# Mutational analysis of an antibody Fv against a RelE/ParE family toxin

The target was a type II toxin-antitoxin system RelE/ParE family toxin.

Target sequence: MTRQRARIAFSDAAAKQVEAITSEAELHALDRALVVISVDPEAGELLPGEPAHPRLREYTDTIERVRLLYWTSALGTVIVVAYVEV

Starting Fv, numbered sequentially along each chain: VH: EVQLVQSGAEVKKPGESLKISCKGSGYEYTVPYDGWVRQMPGKGLEWMGDIRLQYSRSTYSEKFKVQVTISADKSISTAYLQWSSLKASDTAMYYCARSGDDEELAKDFVFAYWGQGTLVTVSS VL: DIVMTQTPLSLSVTPGQPASISCRSSQSLLNKFGDNVLHWYLQKPGQSPQLLIYKESNRASGVPDRFSGSGSGTDFTLKISRVEAEDVGVYYCSQNLQKPLTFGQGTKVEIK

Predicted structure:
């Protein structure tokens, strides 16, 4: 079975967080986390959310110390990363 | 099917500039990682650097850092390797390689796809 | 930089016989997840490199099971249980645990 791939997009705030990362090790850890959620958009835990908004998910890699907050488009074809912590 | 197609062979003189390309197709992986590898005639493989296509962020081997520029155009899935001033010692085969799209390969950015190579000949 | 050292640099093998190539790294290739980030590539004459074994022992798609990888710590081995004519070429080990990414010198495998 061929896995469906989701495209990654960043909110303006998350894009600035990514631009501020200068460590190769931290970028590598972020990239690895993005691979995980692009392969499995449901990998993150659903957070409590408002009914009128897309529900955020939280993905945490405790080994590489990466935390992502993201949501998926209605069709599951786009993942929007709203917050990055490395 | 993922394919990497590189621009054609080049014959140049010392001092000339050059930009070669690597275009991927069939690759819808969201965090592509494109590397450039030099092979001098009769020699082994040398990593020159790579680029994260998602961010257009390049990392260089210290040996090549001043000599080349690695860039990308994500909208057409293409990475570039560029010299501002070629030397005769730049005569080599240049391969692009891209990380695999299966999860196990992708998570550790294993170069699973390779272009056909671009032969660059620099002579007086 | 992690130095990758291959032995032998050249190998002549009678068809049907086994071959073994050694790769030694100057430091451990284990990542934080317990994977050895050591890969093997084959470059057949006139061709681009192709991935053969990734992360020490995993065969890439389409690679025959006569190829196997093993290793511990800093010492890794690629084995071909029975060498065939199509296996001729140069074999490279490679690490991408850290940048700069580095390759071994290559082992040229020929048929006697």
């Amino acid at each position: 079975m061929t896995r469906q791939r989701a495209r990654i997009a960043f909110s303006d705030a998350a894009a600035k967080q990514v631009e501020a990362i200068t460590s190769e090790a931290e970028l590598h850890a972020l990239d690895r986390a993005l691979v995980v959620i692009s392969v499995d958009p449901e990998a993150g835990e659903l957070l409590p959310g408002e009914p009128a908004h897309p529900r955020l998910r939280e993905y945490t890699d405790t080994i590489e110390r990466v935390r992502l907050l993201y949501w998926t488009s209605a069709l599951g074809t786009v993942i929007v990363v709203a917050y990055v912590e490395v | 099917e993922v394919q990497l197609v590189q621009s054609g062979a080049e014959v140049k003189k010392p001092g000339e500039s050059l930009k070669i390309s690597c275009k991927g197709s069939g690759y819808e992986y969201t965090v592509p990682y494109d590397g450039w590898v030099r092979q001098m005639p009769g020699k082994g493989l040398e990593w020159m650097g790579d680029i994260r296509l998602q961010y257009s962020r390049s990392t260089y081997s210290e040996k090549f850092k001043v000599q080349v520029t690695i860039s990308a155009d994500k909208s057409i899935s293409t990475a570039y390797l560029q010299w501002s001033s070629l030397k005769a010692s730049d005569t080599a085969m240049y391969y692009c390689a891209r990380s695999g799209d299966d999860e196990e390969l992708a998570k550790d950015f294993v170069f699973a796809y390779w272009g056909q190579g671009t032969l660059v000949t620099v002579s007086s | 930089d992690i130095v990758m050292t291959q032995t032998p640099l050249s190998l002549s093998v009678t068809p049907g016989q086994p071959a073994s190539i050694s790769c030694r790294s100057s430091q451990s290739l284990l990542n934080k997840f317990g994977d050895n980030v050591l890969h093997w590539y084959l470059q057949k004459p006139g061709q681009s490199p192709q991935l053969l074994i990734y992360k020490e022992s995993n065969r890439a798609s389409g690679v025959p099971d006569r190829f196997s990888g093993s290793g511990s710590g800093t010492d890794f081995t690629l084995k071909i249980s029975r060498v065939e004519a199509e296996d001729v070429g140069v074999y490279y080990c490679s690490q991408n645990l850290q940048k700069p990414l580095t390759f071994g010198q290559g082992t040229k495998v020929e048929i006697k």

All structures and binding outcomes described here were computed predictions, not experimental measurements.

## 1. VH p.Thr30Asp

The CDR-H1 mutation p.Thr30Asp was superior to the starting Fv by the score and became the current lead. Threonine had rested against target Ala6, Arg7, Ile8 and Ser38, hydrogen bonding to the last, whereas aspartate only grazed target Arg5. VH Val31 lost its contacts with the target helix, while VH Tyr33 and Arg52 gained packing against target Asp31, with Tyr33 adding a hydrogen bond. The benefit may have come from this rearrangement, since the aspartate's own contacts did not explain it.

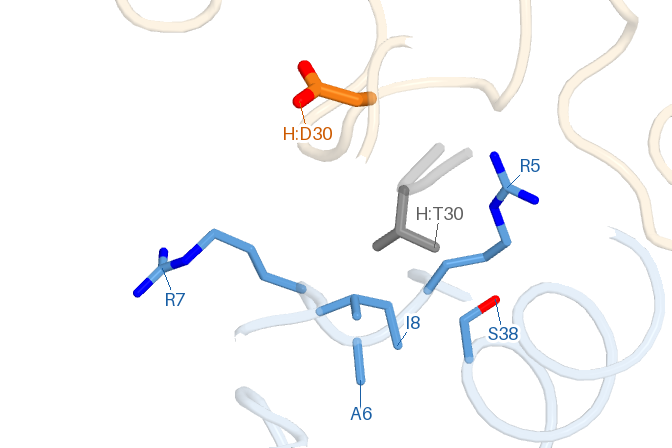
VH p.Thr30Asp, with the old side chain in gray, the new one in orange, and target Arg5, Ala6, Arg7, Ile8 and Ser38 in blue. Throughout, dashed lines are the polar contacts of just the one model drawn; the text counts only contacts that most of the models share.

## 2. VH p.Tyr29Lys

With VH p.Tyr29Lys, the design scored level with the current lead and was not kept. Tyrosine had leaned on target Arg5, and lysine found no stable partner, suggesting that this contact contributed little.

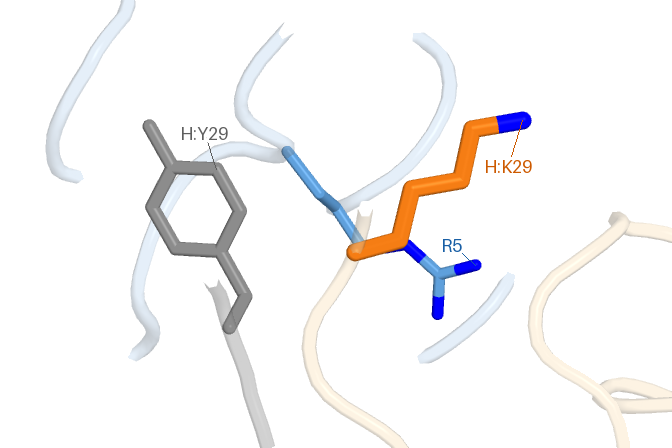
VH p.Tyr29Lys near target Arg5, with the old binder superposed on the new pose.

## 3. VH p.Arg52His and p.Arg57Met

Combining p.Arg52His and p.Arg57Met in CDR-H2 gave a far inferior design by the score. VH Arg52 had formed salt bridges with target Glu24 and Asp31, and VH Arg57 had hydrogen bonded to the target backbone. The variant could not be placed reliably. Histidine is shorter and mostly neutral, and the methionine side chain donates no hydrogen bonds, so either mutation could have been responsible.

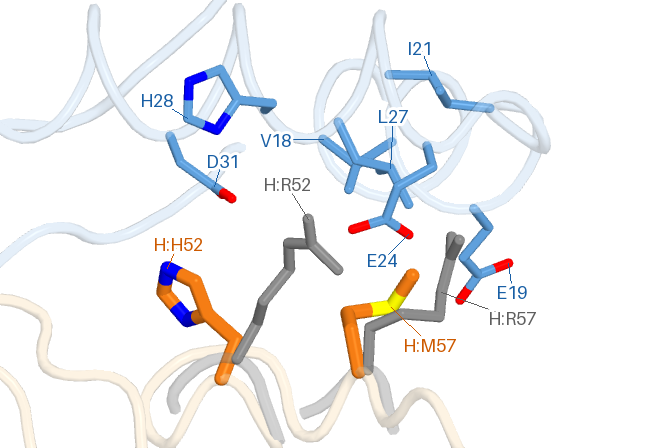
VH p.Arg52His and p.Arg57Met laid onto the earlier pose, near target Val18, Ile21, Glu24, Leu27 and Asp31.

## 4. VH p.Phe109Gln and VL p.Phe33Arg

Together, VH p.Phe109Gln and VL p.Phe33Arg proved superior by the score, and both were carried forward. In CDR-H3, glutamine preserved the packing against target His28 and added a hydrogen bond to it. In CDR-L1, arginine remained against target Arg32 and Ile63 and formed salt bridges with target Asp61 and Glu64, although VL Lys32 lost its Ile63 contact and Glu64 bridge. The new polar interactions plausibly outweighed repulsion from target Arg32, but neither mutation was tested alone.

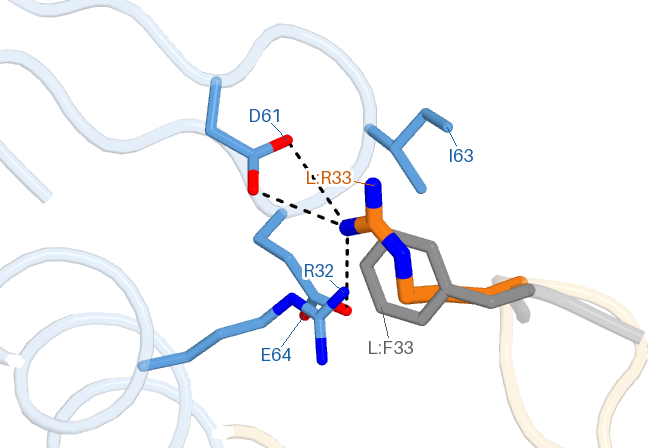
VL p.Phe33Arg with target Arg32, Asp61, Ile63 and Glu64.

## 5. VH p.Lys107Leu

The score was essentially unmoved by VH p.Lys107Leu, and the current lead stood. Lysine had lain against target Arg32, Val35 and Val36; leucine touched Asp31, Arg32 and Val35. Relief of the like-charge pairing with Arg32 may have been offset by the loss of a salt bridge from VH Asp108 to that residue.

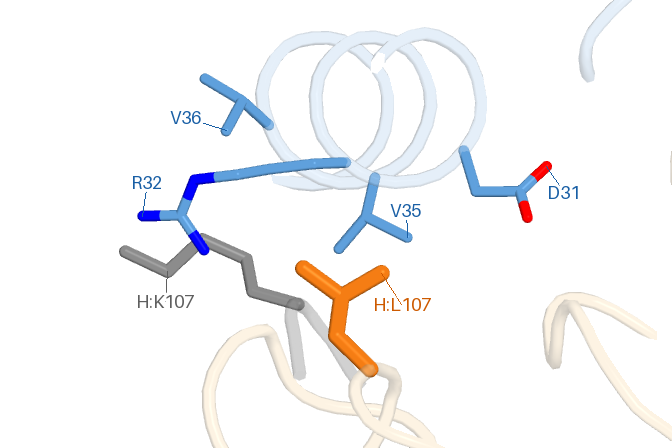
VH p.Lys107Leu with target Asp31, Arg32, Val35 and Val36.

## 6. VH p.Arg57Ile

By the score, VH p.Arg57Ile was greatly inferior to the current lead. Arginine had hydrogen bonded to the backbone of target Ile21 and rested on Leu27, but no dependable pose emerged with isoleucine. A short, branched hydrocarbon apparently could not replace a long hydrogen bond donor.

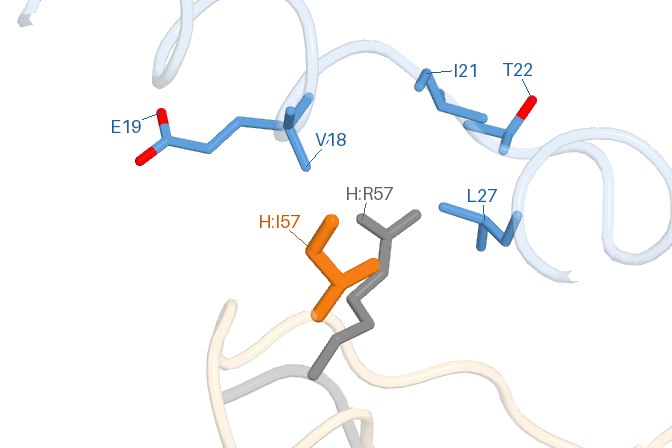
VH p.Arg57Ile with target Val18, Glu19, Ile21, Thr22 and Leu27.

## 7. VH p.Ala106Lys

The design carrying VH p.Ala106Lys was far inferior by the score. Alanine had sat against target Val35, and with lysine the predicted arrangement became uncertain. A long, charged side chain was probably ill suited to this hydrophobic contact.

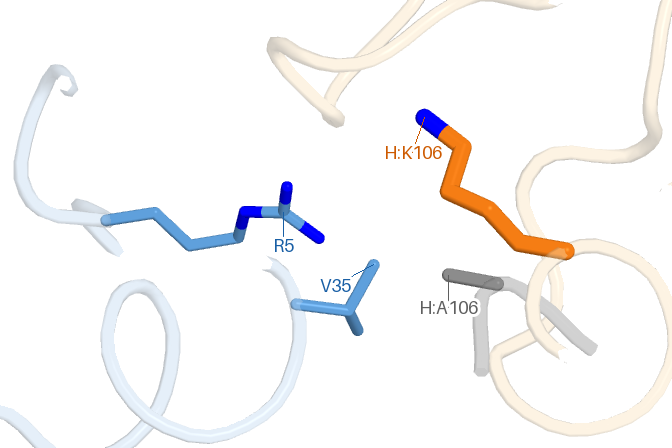
VH p.Ala106Lys with target Arg5 and Val35.

## 8. VH p.Tyr29Ser

VH p.Tyr29Ser scored on a par with the current lead and was not adopted. Tyrosine had only brushed target Arg5 and Arg7, while serine settled against Arg5. As in design 2, the aromatic ring appeared dispensable.

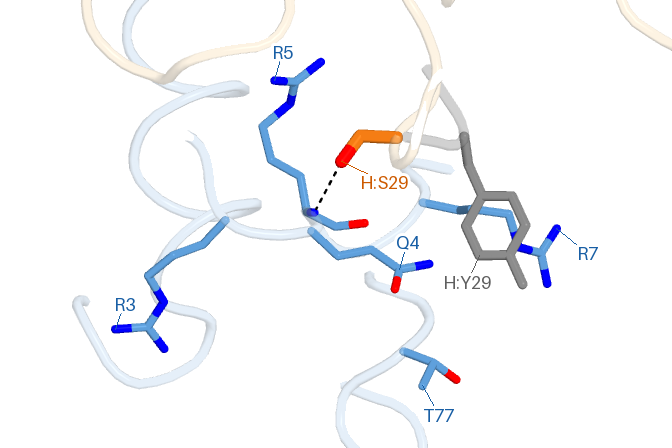
VH p.Tyr29Ser with target Arg3, Gln4, Arg5, Arg7 and Thr77.

## 9. VH p.Asp30Val

Introducing VH p.Asp30Val made no appreciable difference to the score, so aspartate stayed. Where aspartate had skimmed target Arg5 and Arg7, valine packed against Arg5, Ile8 and Ser38. VH Val31 also returned to target Asp31, Leu34 and Val35, while VH Tyr55 left target Leu27. The added packing brought no net advantage.

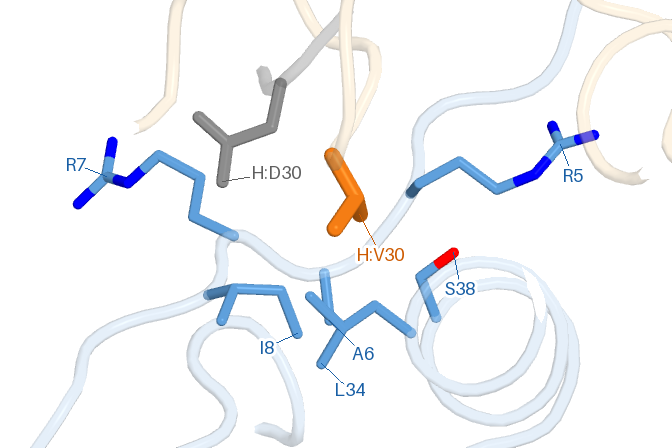
VH p.Asp30Val with target Arg5, Arg7, Ile8, Leu34 and Ser38.

## 10. VH p.Gln54Leu

The CDR-H2 mutation p.Gln54Leu yielded a design superior by the score, which became the current lead. Glutamine had contacted target Ile8, whereas leucine reached both Ile8 and Phe10. VH Val31 also regained target Asp31, Leu34 and Val35. Leucine probably suited the hydrophobic strand residues because it could cover them without burying a polar amide.

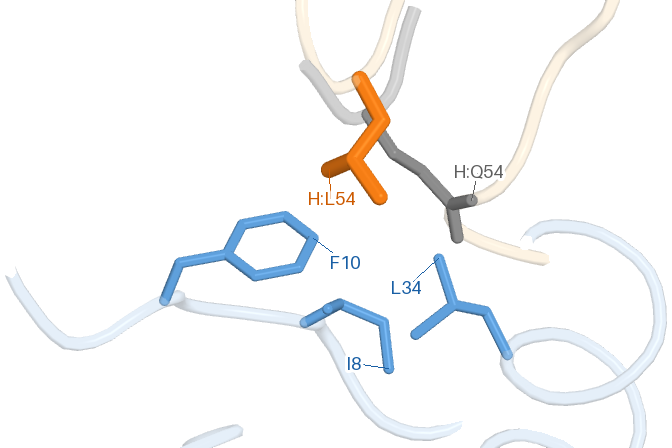
VH p.Gln54Leu with target Ile8, Phe10 and Leu34.

## 11. VH p.Arg57Lys and p.Lys107Leu

The pairing of VH p.Arg57Lys with VH p.Lys107Leu was inferior by the score. VH Lys57 kept the hydrogen bonds to the backbone of target Glu19 and Ile21 but lost that to Val18. VH Leu107 gave up both a backbone hydrogen bond to target His28 and contact with Val36, and VH Val31 disengaged from the helix. This design alone could not apportion the cost.

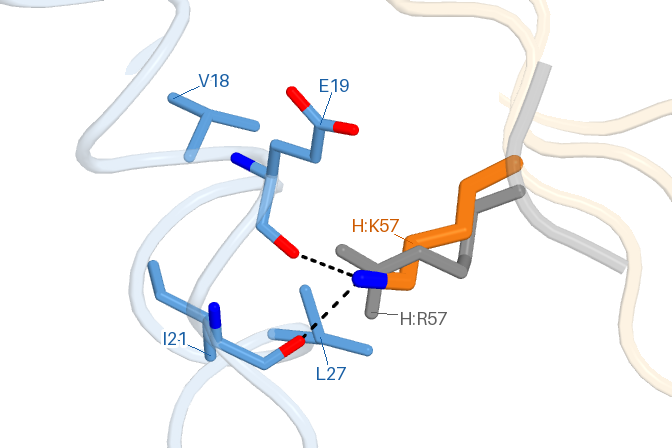
VH p.Arg57Lys with target Val18, Glu19, Ile21 and Leu27.

## 12. VH p.Ala106Leu and VL p.Leu101Trp

An inferior score followed VH p.Ala106Leu with VL p.Leu101Trp. Leucine touched target Val35 as alanine had, and neither residue at VL position 101 engaged the target consistently. VH Val31, however, lost its packing on the helix. Added bulk at either site might have shifted the loops.

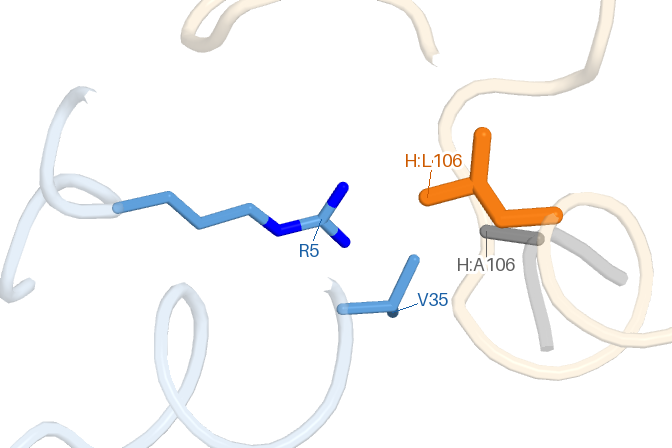
VH p.Ala106Leu with target Arg5 and Val35.

## 13. VH p.Lys107Leu

Applied alone to the current lead, VH p.Lys107Leu was inferior by the score. Leucine retained target Arg32 and Val35 but lost Val36 and the backbone hydrogen bond to His28. VH Val31 again left the helix as VH Tyr33 engaged target Asp31. The lead tested in design 5 had lacked that His28 bond and the Val31 packing, which may explain why the same mutation had been neutral there. It could also have accounted for the decline in design 11.

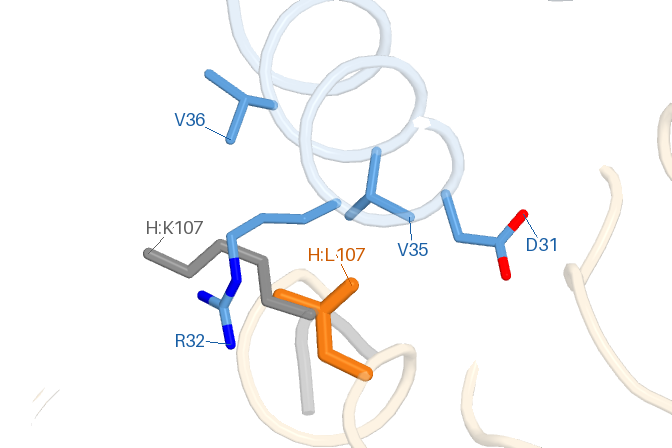
VH p.Lys107Leu beside target Asp31, Arg32, Val35 and Val36.

## 14. VH p.Arg57Phe

VH p.Arg57Phe left the design far inferior by the score. Arginine had bonded to the backbone of target Val18, Glu19 and Ile21. The Fv now adopted a different pose, with phenylalanine against target Phe10, Ala15, Val18 and Glu19. This suggested that the hydrogen bonds had helped to orient the whole binder.

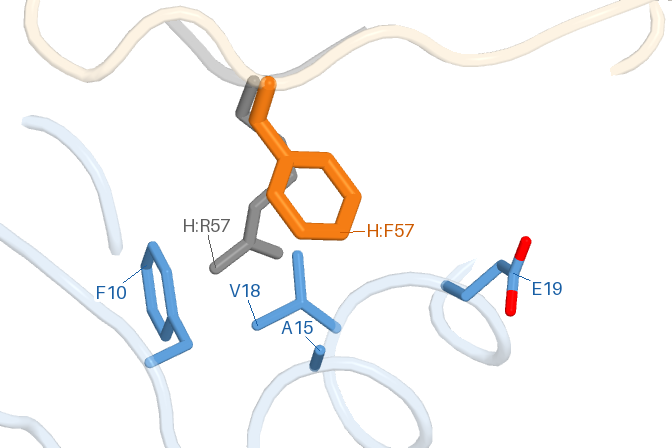
VH p.Arg57Phe with target Phe10, Ala15, Val18 and Glu19, the old binder superposed on the new pose.

## 15. VH p.Glu28Thr

The design with VH p.Glu28Thr was comparable by the score, and the current lead was retained. Glutamate had touched target Thr2, while threonine made only glancing contact with Arg3, Gln4 and Arg5. Neither this shift along the target's N-terminus nor the separation of VH Val31 from target Asp31 seemed to matter much.

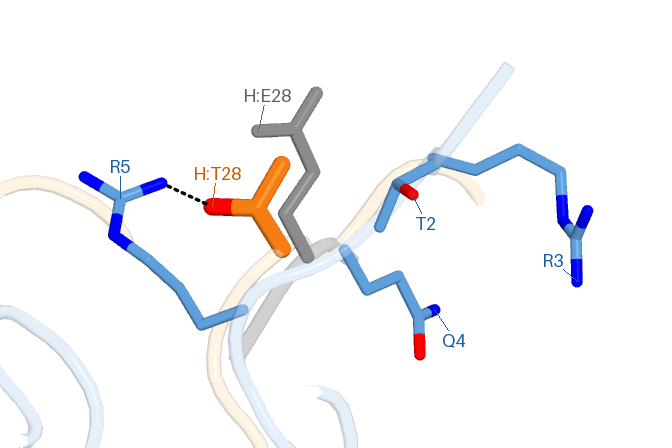
VH p.Glu28Thr with target Thr2, Arg3, Gln4 and Arg5.

## 16. VH p.Asp30Thr and p.Gln109Phe

Restoring two starting residues through VH p.Asp30Thr and p.Gln109Phe was inferior by the score. In the current lead, VH Asp30 hydrogen bonded to the backbone of target Ile8, and VH Gln109 to target Asp31. Threonine bonded to target Ser38 instead, and phenylalanine spread over target His28, Asp31, Arg32 and Val35 without a hydrogen bond. VH Arg57 also lost its bond to target Glu19. The polar interactions were perhaps worth more than broader packing, although the two reversions were not separated.

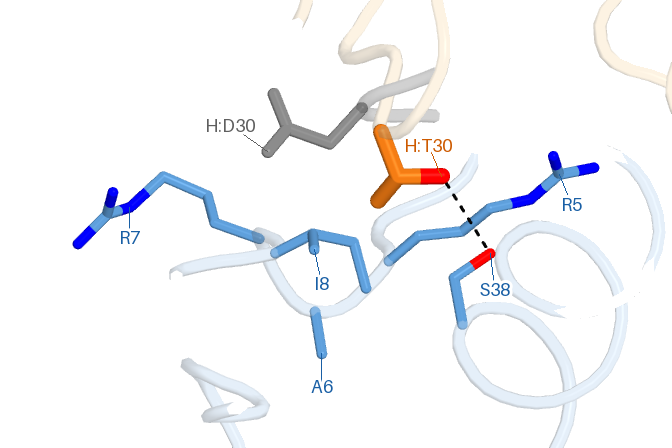
VH p.Asp30Thr with target Arg5, Ala6, Arg7, Ile8 and Ser38.

## 17. VH p.Arg57Lys and p.Asp102Ser

VH p.Arg57Lys with VH p.Asp102Ser roughly matched the current lead by the score, and neither was kept. Lysine lost the bond to target Val18 but preserved those to the Glu19 and Ile21 backbone, along with the Leu27 contact. VH Asp102 had scarcely reached target Arg5, and serine made no lasting contact. Unless the mutations offset each other, lysine was an adequate donor at position 57.

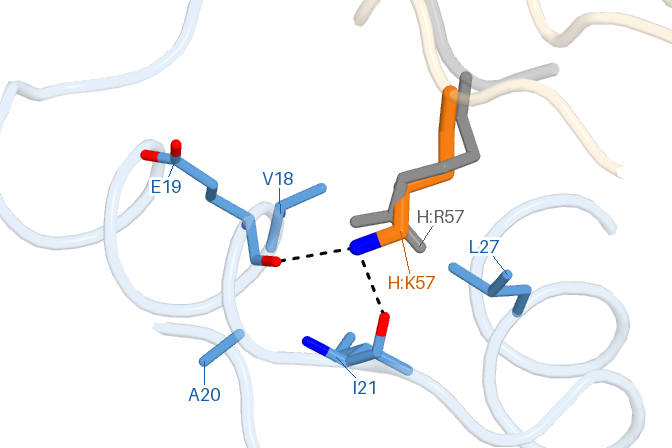
VH p.Arg57Lys with target Val18, Glu19, Ala20, Ile21 and Leu27.

## 18. VL p.Asn36Thr

The CDR-L1 mutation p.Asn36Thr was neutral by the score and was not adopted. Consistent with this, neither asparagine nor threonine maintained contact with the target.

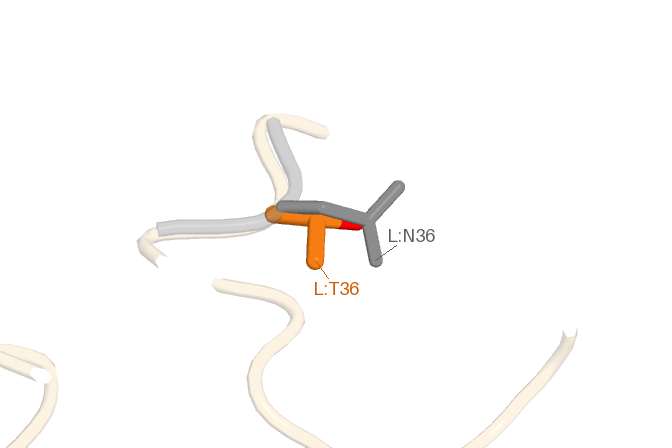
VL p.Asn36Thr, with no target residue near enough to be drawn.

## The resulting Fv and the target's preferences

Design 10 was the best overall and was far superior to the starting Fv by the score. It carried VH p.Thr30Asp, p.Gln54Leu and p.Phe109Gln with VL p.Phe33Arg, and its interface was predicted with confidence.

Final sequence: VH: EVQLVQSGAEVKKPGESLKISCKGSGYEYDVPYDGWVRQMPGKGLEWMGDIRLLYSRSTYSEKFKVQVTISADKSISTAYLQWSSLKASDTAMYYCARSGDDEELAKDQVFAYWGQGTLVTVSS VL: DIVMTQTPLSLSVTPGQPASISCRSSQSLLNKRGDNVLHWYLQKPGQSPQLLIYKESNRASGVPDRFSGSGSGTDFTLKISRVEAEDVGVYYCSQNLQKPLTFGQGTKVEIK

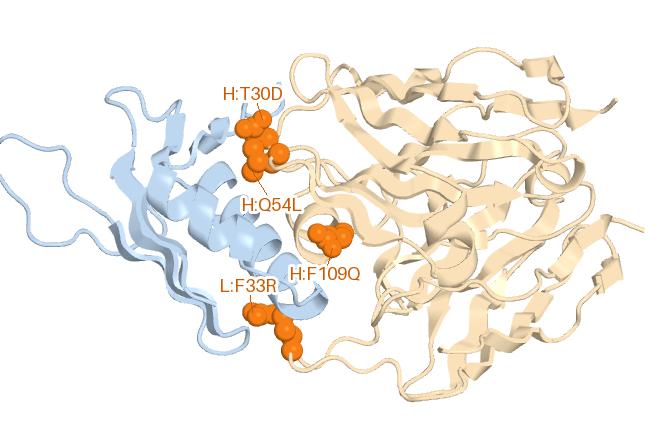
The final complex, with the target in pale blue, the binder in pale orange and the side chains that differ from the start as orange spheres.

The predictions favored a binder anchored through CDR-H2. They called for a long, cationic donor at VH 57, arginine or probably lysine, facing the backbone of target Val18, Glu19 and Ile21, and for hydrophobic leucine at VH 54 over target Ile8 and Phe10. VH Arg52 bridged target Glu24 and Asp31, and VH Tyr55 combined hydrophobic packing with a hydrogen bond to Asp31, although neither was tested in isolation.

Around this anchor, the predictions preferred aspartate to threonine at VH 30, with valine about as good as aspartate. They also favored, as a pair, VH Gln109 beside target His28 and Asp31 and VL Arg33 beside target Asp61 and Glu64. Along the helix bearing target Val35, the small VH Ala106 and the long VH Lys107 were best retained, while the mutations tried at VH 28, VH 29 and VL 36 mattered little. The predictions disfavored nonpolar residues at VH 57, lysine and possibly other bulky residues at VH 106, and, once VH Leu54 was present, leucine at VH 107.